Client: Which surface of the target does this nanobody cover?

Consultant: A patch of beta strands and adjoining loops on the CS domain of bovine cysteine and histidine-rich domain-containing protein 1. All structures and effects on binding discussed here come from a predictive model, and none from laboratory measurement.

Client: These are the sequences, numbered sequentially along each chain rather than by an antibody scheme.

Target: VVPCRHDWHQTGGEVTISVYAKNSLPELSQVVANSTLLNVHIVFEGEKEFHQNVKLWGVIDVKRSYVTMTATKIEITMRKAEPMQWASLE

Starting binder: EVQLVESGGGVVQPGRSLRLSCAASGFLFKDYSMHWVRQAPGKGLEWIGNIWPSGRTLYNPSLKSLVTISRDDSTNTLYLQMNSLRAEDTAIYYCARKARGYTILDYWGKGTLVTVSS

A model of the two together, with the target as the first chain:
Amino acid sequence: VVPCRHDWHQTGGEVTISVYAKNSLPELSQVVANSTLLNVHIVFEGEKEFHQNVKLWGVIDVKRSYVTMTATKIEITMRKAEPMQWASLE
Amino acid sequence: EVQLVESGGGVVQPGRSLRLSCAASGFLFKDYSMHWVRQAPGKGLEWIGNIWPSGRTLYNPSLKSLVTISRDDSTNTLYLQMNSLRAEDTAIYYCARKARGYTILDYWGKGTLVTVSS
């Protein structure tokens, strides 16, 4: 398990987490979520992995949330169940 | 309507084995990667592993010696075999479907409780 740089930001209706990772293997990686919990498991070349559990501040709509993976970044976009400002990510 | 129904949970003694089932309906089961996830009381979600349509599996490294995932596409059923159970394996166990083209699991069952207690 290796650390990855990551940050987050929000709008009225969305929370986005960015994980900055090169050489990730999208087919072997997963983001698991329910309405209040997020588990991030990113696998990289060389059998390296990043893992983080997040207990979300607010409630998300999982069915309208999604993940985008590029060569340098994994972006987790979560739709808020209530369009309100979260005081923090967790 | 997509449905996933877990069964096979209950109270079991440490050191014993247990097989959980997940009955799937409302979608073409054979085409989807299926996953097991658990949540211990007061803890976060823990991904256990998945099985692809090909039958290939991938497991959480911390659990891989304890679990086996299989599928039976003729009965639309996903299985989790757990061996050498310990008190820390007490959790609600969920099956889930991975959305095509997405990495988030889009449909989940209600879960089945496994309690490992002497």

The starting design is our baseline until something improves on it. What does Y102F/I104W do in the binder's CDR3?

Consultant: It is predicted to destabilize the complex. The replacements remove a hydroxyl and add a bulky indole, but neither this candidate nor the baseline has a reliable placement on the target, so contacts cannot explain why.

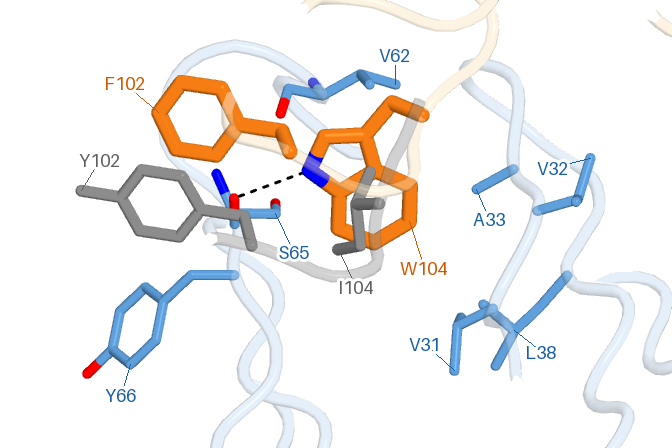
I104W and Y102F near target Val31, Val62 and Tyr66, with old side chains gray, new ones orange and target residues blue. Throughout, dashed lines are the polar contacts of just the one model drawn; the text follows the consensus of the predictions, so the two can differ.

Client: What about W52R/K98E/I104Y?

Consultant: This too is predicted to destabilize the complex. CDR2 trades an aromatic ring for a positive charge, while CDR3 reverses a charge and gains a ring. The binder's position remains uncertain.

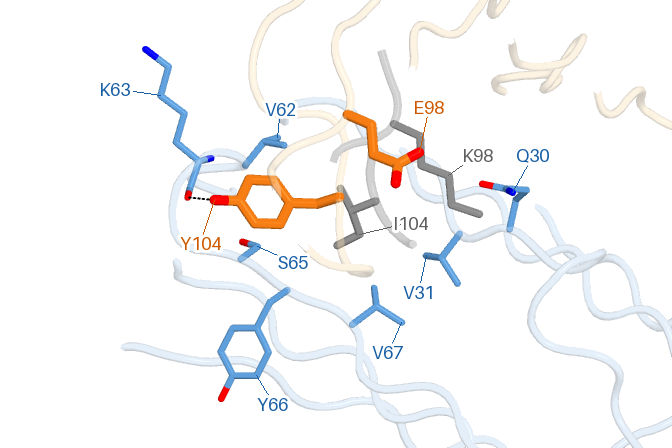
I104Y and K98E near target Gln30, Val31 and Val62.

Client: And K98Q/Y102N?

Consultant: A slight destabilization is predicted. Both CDR3 positions become neutral amides, with no dependable pose to show what they touch.

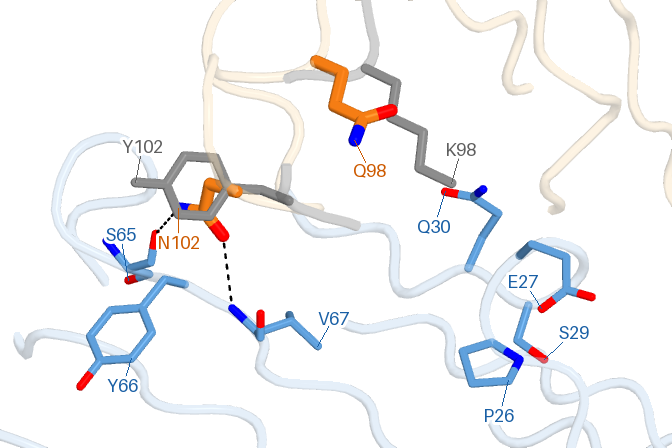
Y102N and K98Q with target Gln30, Tyr66 and Val67.

Client: How does F29I/K98R fare?

Consultant: Predicted stability is about the same. CDR1 stays hydrophobic at position 29 and CDR3 stays positive at 98, and the binder still has no settled placement.

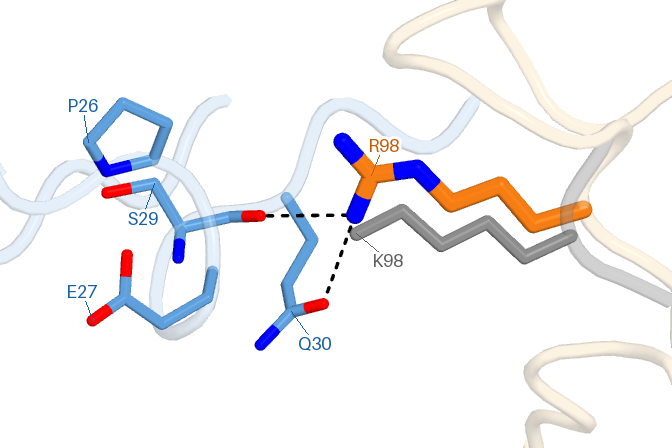
K98R beside target Pro26, Glu27, Ser29 and Gln30.

Client: What happens with L58W/I104S?

Consultant: The pair is predicted to destabilize the complex. It enlarges a CDR2 side chain and makes a hydrophobic CDR3 position small and polar. Without a trustworthy pose, the cause stays open.

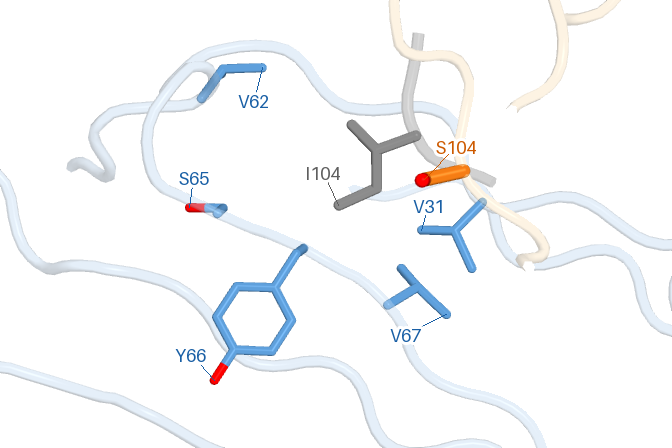
I104S near target Val31, Val62 and Val67.

Client: And W52R/K98T/T103Y?

Consultant: Predicted stability hardly moves, so the baseline stays, although contacts can now be read. Binder Arg52 hydrogen-bonds to the backbone of target Glu27, and binder Tyr103 rests against target Val67 and Met69. The binder's Thr98 finds no lasting partner.

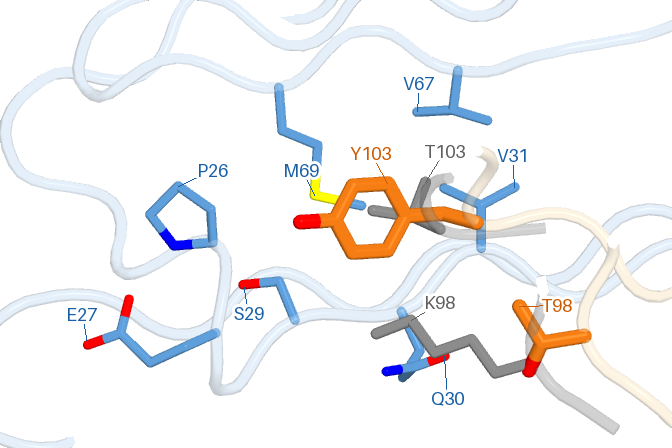
T103Y and K98T with target Glu27, Val67 and Met69.

Client: What does L58K/Y102N do?

Consultant: It is predicted to stabilize the complex and becomes the baseline. Where the start has no reliable pose, binder Lys58 now grazes target Leu28, Val43 and Glu49, and binder Asn102 brushes target Tyr66 and Val67. Lysine's long, positively tipped chain may suit that hydrophobic and acidic patch, but such light contacts establish neither replacement as the cause.

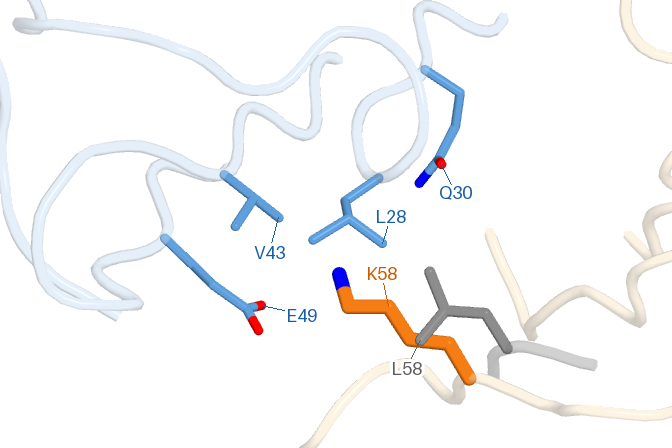
L58K among target Leu28, Gln30, Val43 and Glu49.

Client: From there, what about W52Y/K58L?

Consultant: This candidate is predicted to destabilize the complex slightly. Binder Trp52 lies against target Leu28, whereas Tyr52 hydrogen-bonds to the target's Glu27 backbone, leaving binder Leu58 to cover Leu28. Binder Arg56 gains a salt bridge to Glu27, but binder Trp47 leaves target His41, and binder Lys98 trades bonds to the backbone of target Pro26 and Ser29 for one to Gln30. The gains apparently fall just short of the losses.

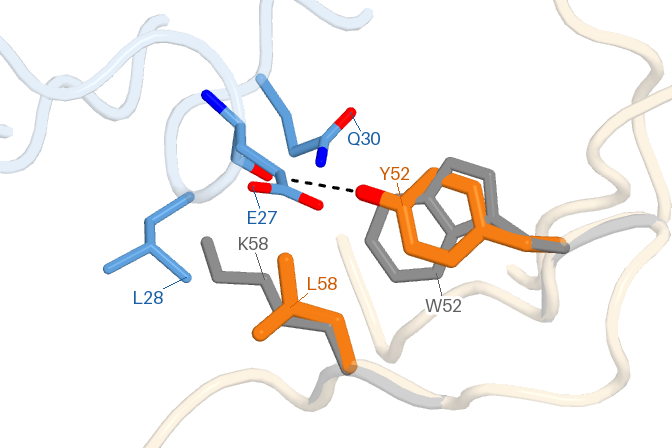
K58L and W52Y near target Glu27, Leu28 and Gln30, with the old binder laid onto the new pose.

Client: And W52L/R56L/T103Y?

Consultant: These replacements are predicted to destabilize the complex, and the pose becomes unreliable. In the baseline, binder Trp52 and, faintly, Arg56 touch target Leu28. Binder Thr103 sits against target Pro26, Val67 and Met69 and pairs its backbone with target Val31. Tyrosine may fit that arrangement poorly, though it is accommodated in an earlier candidate, and the CDR2 changes could matter as much.

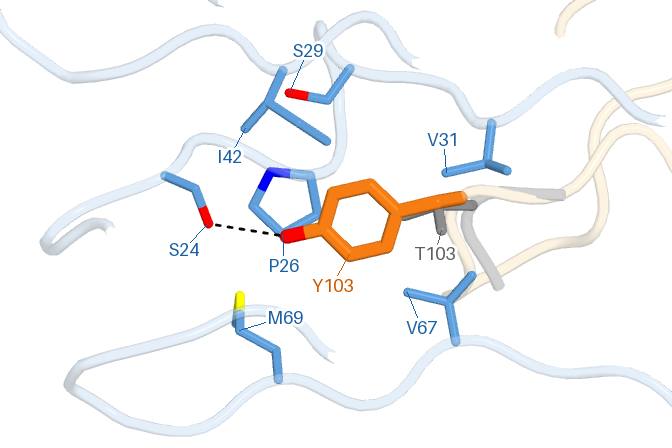
T103Y amid target Pro26, Val31, Val67 and Met69.

Client: What about W52Y/K58L/K98R?

Consultant: The complex is predicted to be about as stable as the baseline, which stays. Binder Tyr52 again shifts to target Glu27, and binder Leu58 settles on target Leu28. Binder Arg98 keeps lysine's bond to the target's Pro26 backbone but drops the one to Ser29. Elsewhere, the salt bridge to Glu27 appears while binder Leu105 loses backbone pairing with target Val31, suggesting an even trade.

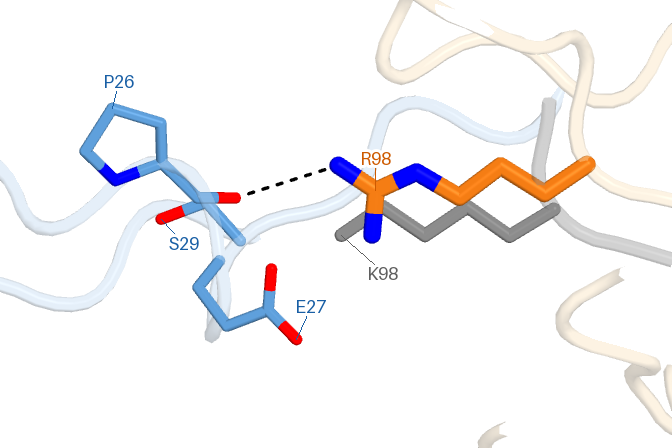
K98R facing target Pro26, Glu27 and Ser29.

Client: And L28T/K98R?

Consultant: No appreciable change in stability is predicted, and neither replacement is kept. Binder position 28, in CDR1, has no steady contact either way. Arginine at 98 reproduces lysine's bonds to the backbone of target Pro26 and Ser29, so either donor seems to serve there.

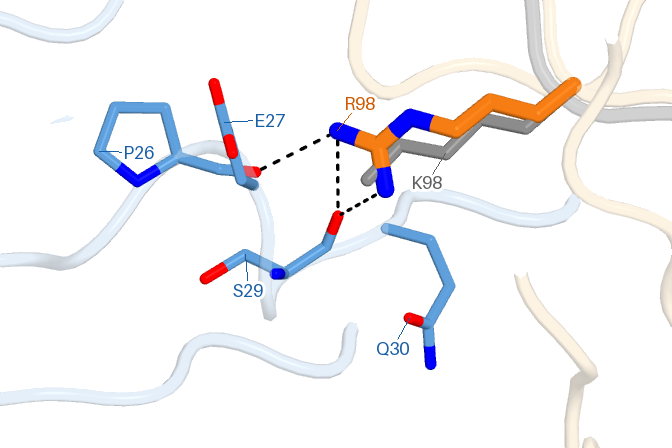
K98R alongside target Pro26, Ser29 and Gln30.

Client: How does W52Y/I104L compare?

Consultant: It is predicted to stabilize the complex, and both replacements carry forward. Binder Ile104 touches target Ser65, while Leu104 also reaches target Val31, Val62 and Val67. Leucine branches farther from the backbone, which may help it fit among these valines. Binder Tyr52 gives up tryptophan's contact with target Leu28, and binder Lys98 loses its bonds to the target backbone. Meanwhile, binder Lys58 and Tyr107 gain hydrogen bonds to the target's Glu27 backbone and Lys63, respectively. The hydrophobic fit is a plausible explanation, but no candidate isolates it.

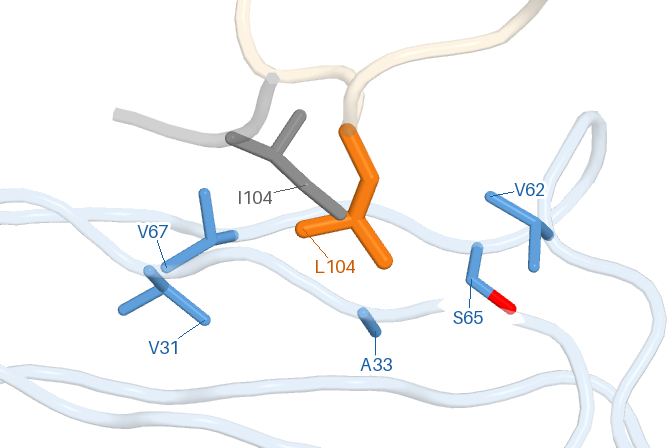
I104L among target Val31, Val62, Ser65 and Val67.

Client: What does K30S/L105P do?

Consultant: The prediction is a destabilized complex. Binder position 30, in CDR1, has no regular partner before or after, and binder Pro105 touches target Val32 as leucine does. The framework's Trp47 even gains contacts with target Asn39 and His41, so the contacts do not explain the decline.

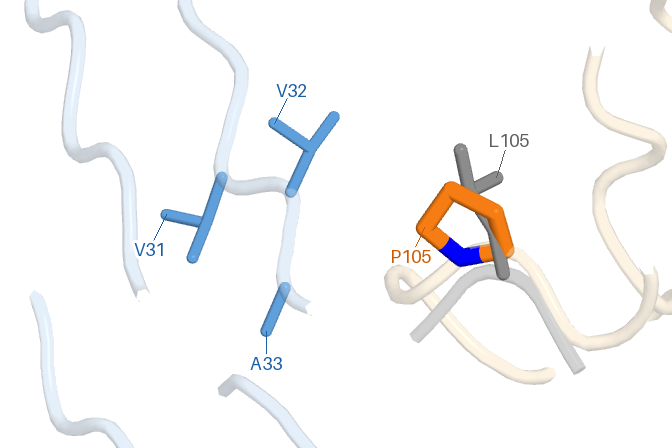
L105P beside target Val31, Val32 and Ala33.

Client: And K98Q/G101P/L105P?

Consultant: Together they are predicted to stabilize the complex, giving a new baseline. Binder Gln98 skims target Gln30 where lysine has no steady contact, position 101 stays unengaged, and Pro105 keeps target Val32. Binder His35 now meets Gln30, the binder's Trp47 backbone bonds to target Asn39, and binder Lys58 switches from the backbone of target Glu27 to that of Ser29. Some packing is lost, including binder Leu104 on target Val67. The prolines may stiffen CDR3 usefully, but Pro105 also appears in the preceding setback, so the credit belongs to the combination.

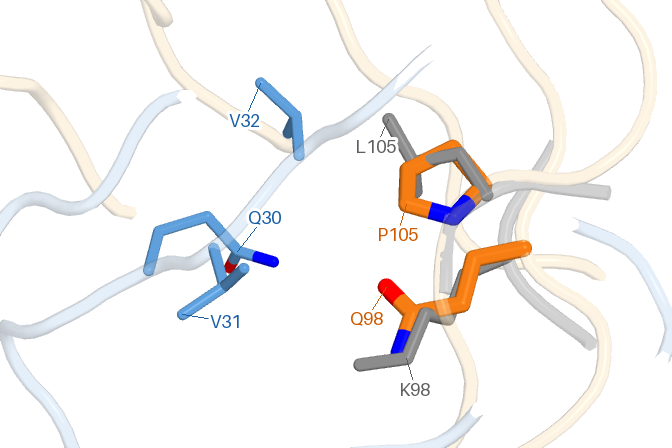
L105P and K98Q along target Gln30, Val31 and Val32.

Client: What about K58L/P105L?

Consultant: Restoring both leucines is predicted to destabilize the complex. They still touch target Leu28 and Val32, respectively, but binder Leu58 cannot make lysine's hydrogen bonds to target Gln30 and the Ser29 backbone. The bond from binder Trp47 to target Asn39 also goes. Those losses may outweigh the new packing by framework Leu45.

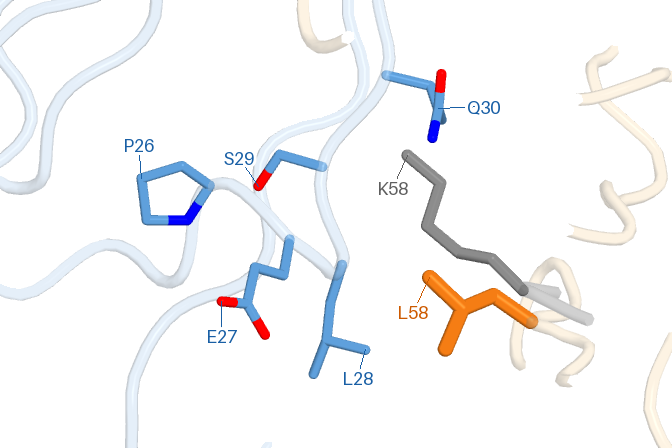
K58L near target Leu28, Ser29 and Gln30.

Client: And L28T/K58L/T103Y?

Consultant: This set is also predicted to destabilize the complex. Binder position 28 remains unengaged, and Leu58 again keeps target Leu28 while losing lysine's hydrogen bonds. Binder Tyr103 lies along target Arg64, Ser65 and Tyr66, where threonine only grazes Ser65 and Val67. The Trp47 bond to target Asn39 disappears again, suggesting that these polar links matter in this baseline.

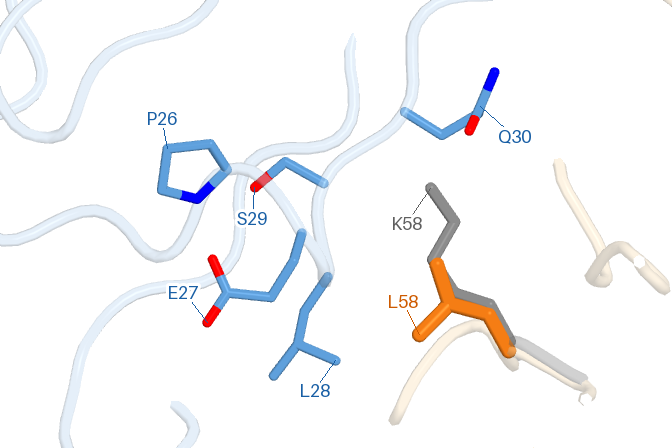
K58L with target Glu27, Leu28, Ser29 and Gln30.

Client: How does N102L/L104Q fare?

Consultant: It is predicted to destabilize the complex severely, and no reliable pose survives. In the baseline, binder Asn102 pairs its backbone with target Val67, and binder Leu104 nestles against target Val31 and Val62. Placing a polar amide among those valines is probably costly, although position 102 changes too.

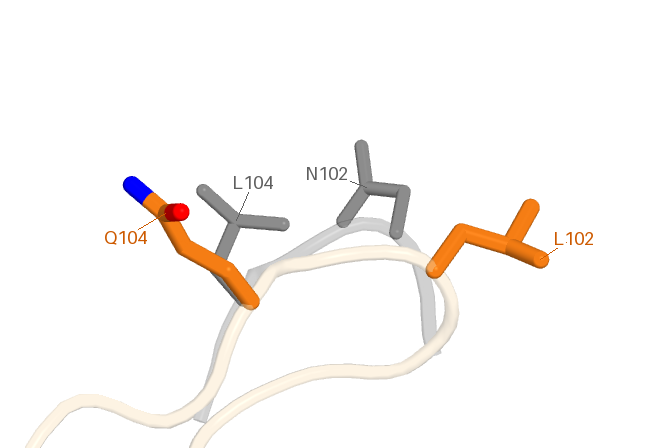
L104Q and N102L, with the old binder laid onto the new pose and no target residue close enough to draw.

Client: What about H35Q/N102L?

Consultant: Destabilization is predicted here as well. Binder Leu102 preserves the backbone bond to target Val67 and adds contact with Met69. In CDR1, Gln35 only brushes target Gln30 and Val32, whereas histidine sits against Gln30. Binder Pro61 and Asp106 also lose target Val43 and Lys63, respectively. Since Leu102 permits a defined pose here, Gln104 becomes the likelier cause of the preceding, larger drop.

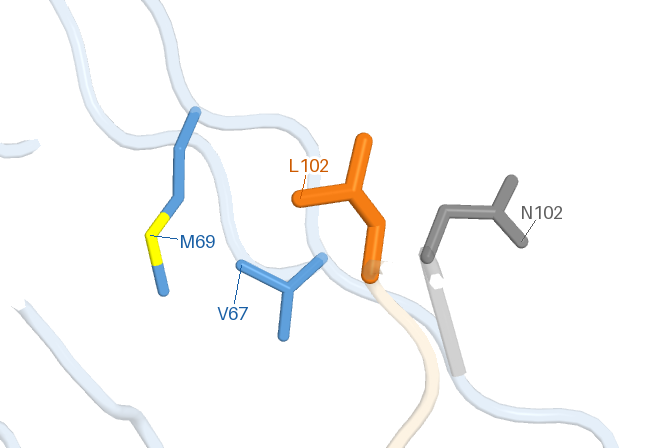
N102L beside target Val67 and Met69.

Client: And F29I/R100G?

Consultant: This pair is predicted to stabilize the complex and joins the baseline. Neither binder position holds a steady target contact before or after, and binder Trp108 loses its contact with target Ala33, so the interface offers no explanation. An indirect effect on the shape of CDR1 or CDR3 is possible.

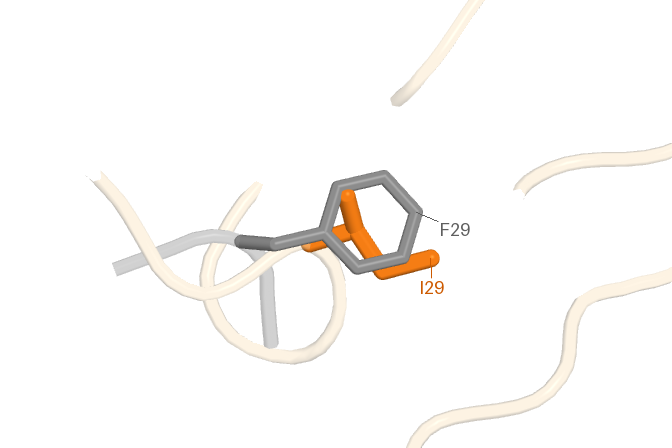
F29I, with no target residue close enough to draw.

Client: Which design comes out best overall?

Consultant: That one, carrying F29I/W52Y/L58K/K98Q/R100G/G101P/Y102N/I104L/L105P. It is predicted to form a far more stable complex than the start, with moderate confidence in its interface.

Final binder: EVQLVESGGGVVQPGRSLRLSCAASGFLIKDYSMHWVRQAPGKGLEWIGNIYPSGRTKYNPSLKSLVTISRDDSTNTLYLQMNSLRAEDTAIYYCARQAGPNTLPDYWGKGTLVTVSS

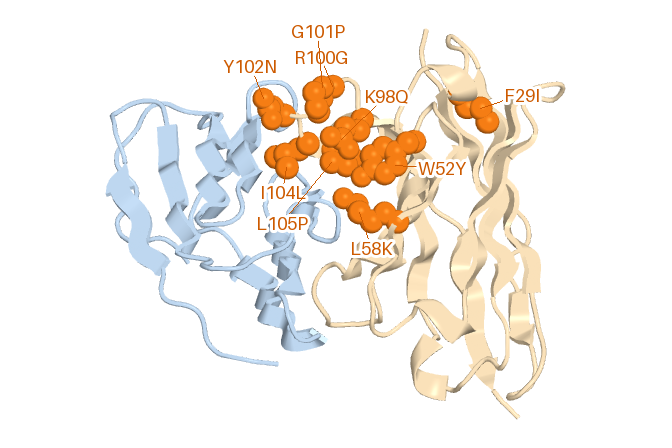
The whole final complex, with the target pale blue, the binder pale orange and side chains that differ from the start as orange spheres.

Client: So what does this target want from a binder?

Consultant: The predictions favor hydrophobic packing on its valines, bordered by hydrogen bonds. In CDR3, that means leucine at 104 against target Val31, Val62 and Val67, a nonpolar residue such as proline at 105 on target Val32, and a backbone at 102 that pairs with Val67. Binder Asp106 and Tyr107 lie against target Lys63. At binder position 58 they favor lysine, which both covers target Leu28 and bonds to Ser29 and Gln30, with binder His35 also resting on Gln30.

The framework contributes too. Its Val37 and Trp47 cover target Val32, its Leu45 meets target Ala33 and Leu37, and its Pro61 meets target His41 and Val43. The backbones of Leu45 and Trp47 both bond to target Asn39.

The predictions argue against polar or bulky aromatic side chains at binder position 104, leucine at 102, and removing Lys58 once its hydrogen bonds are established. Each of these preferences is inferred from replacements made in combination.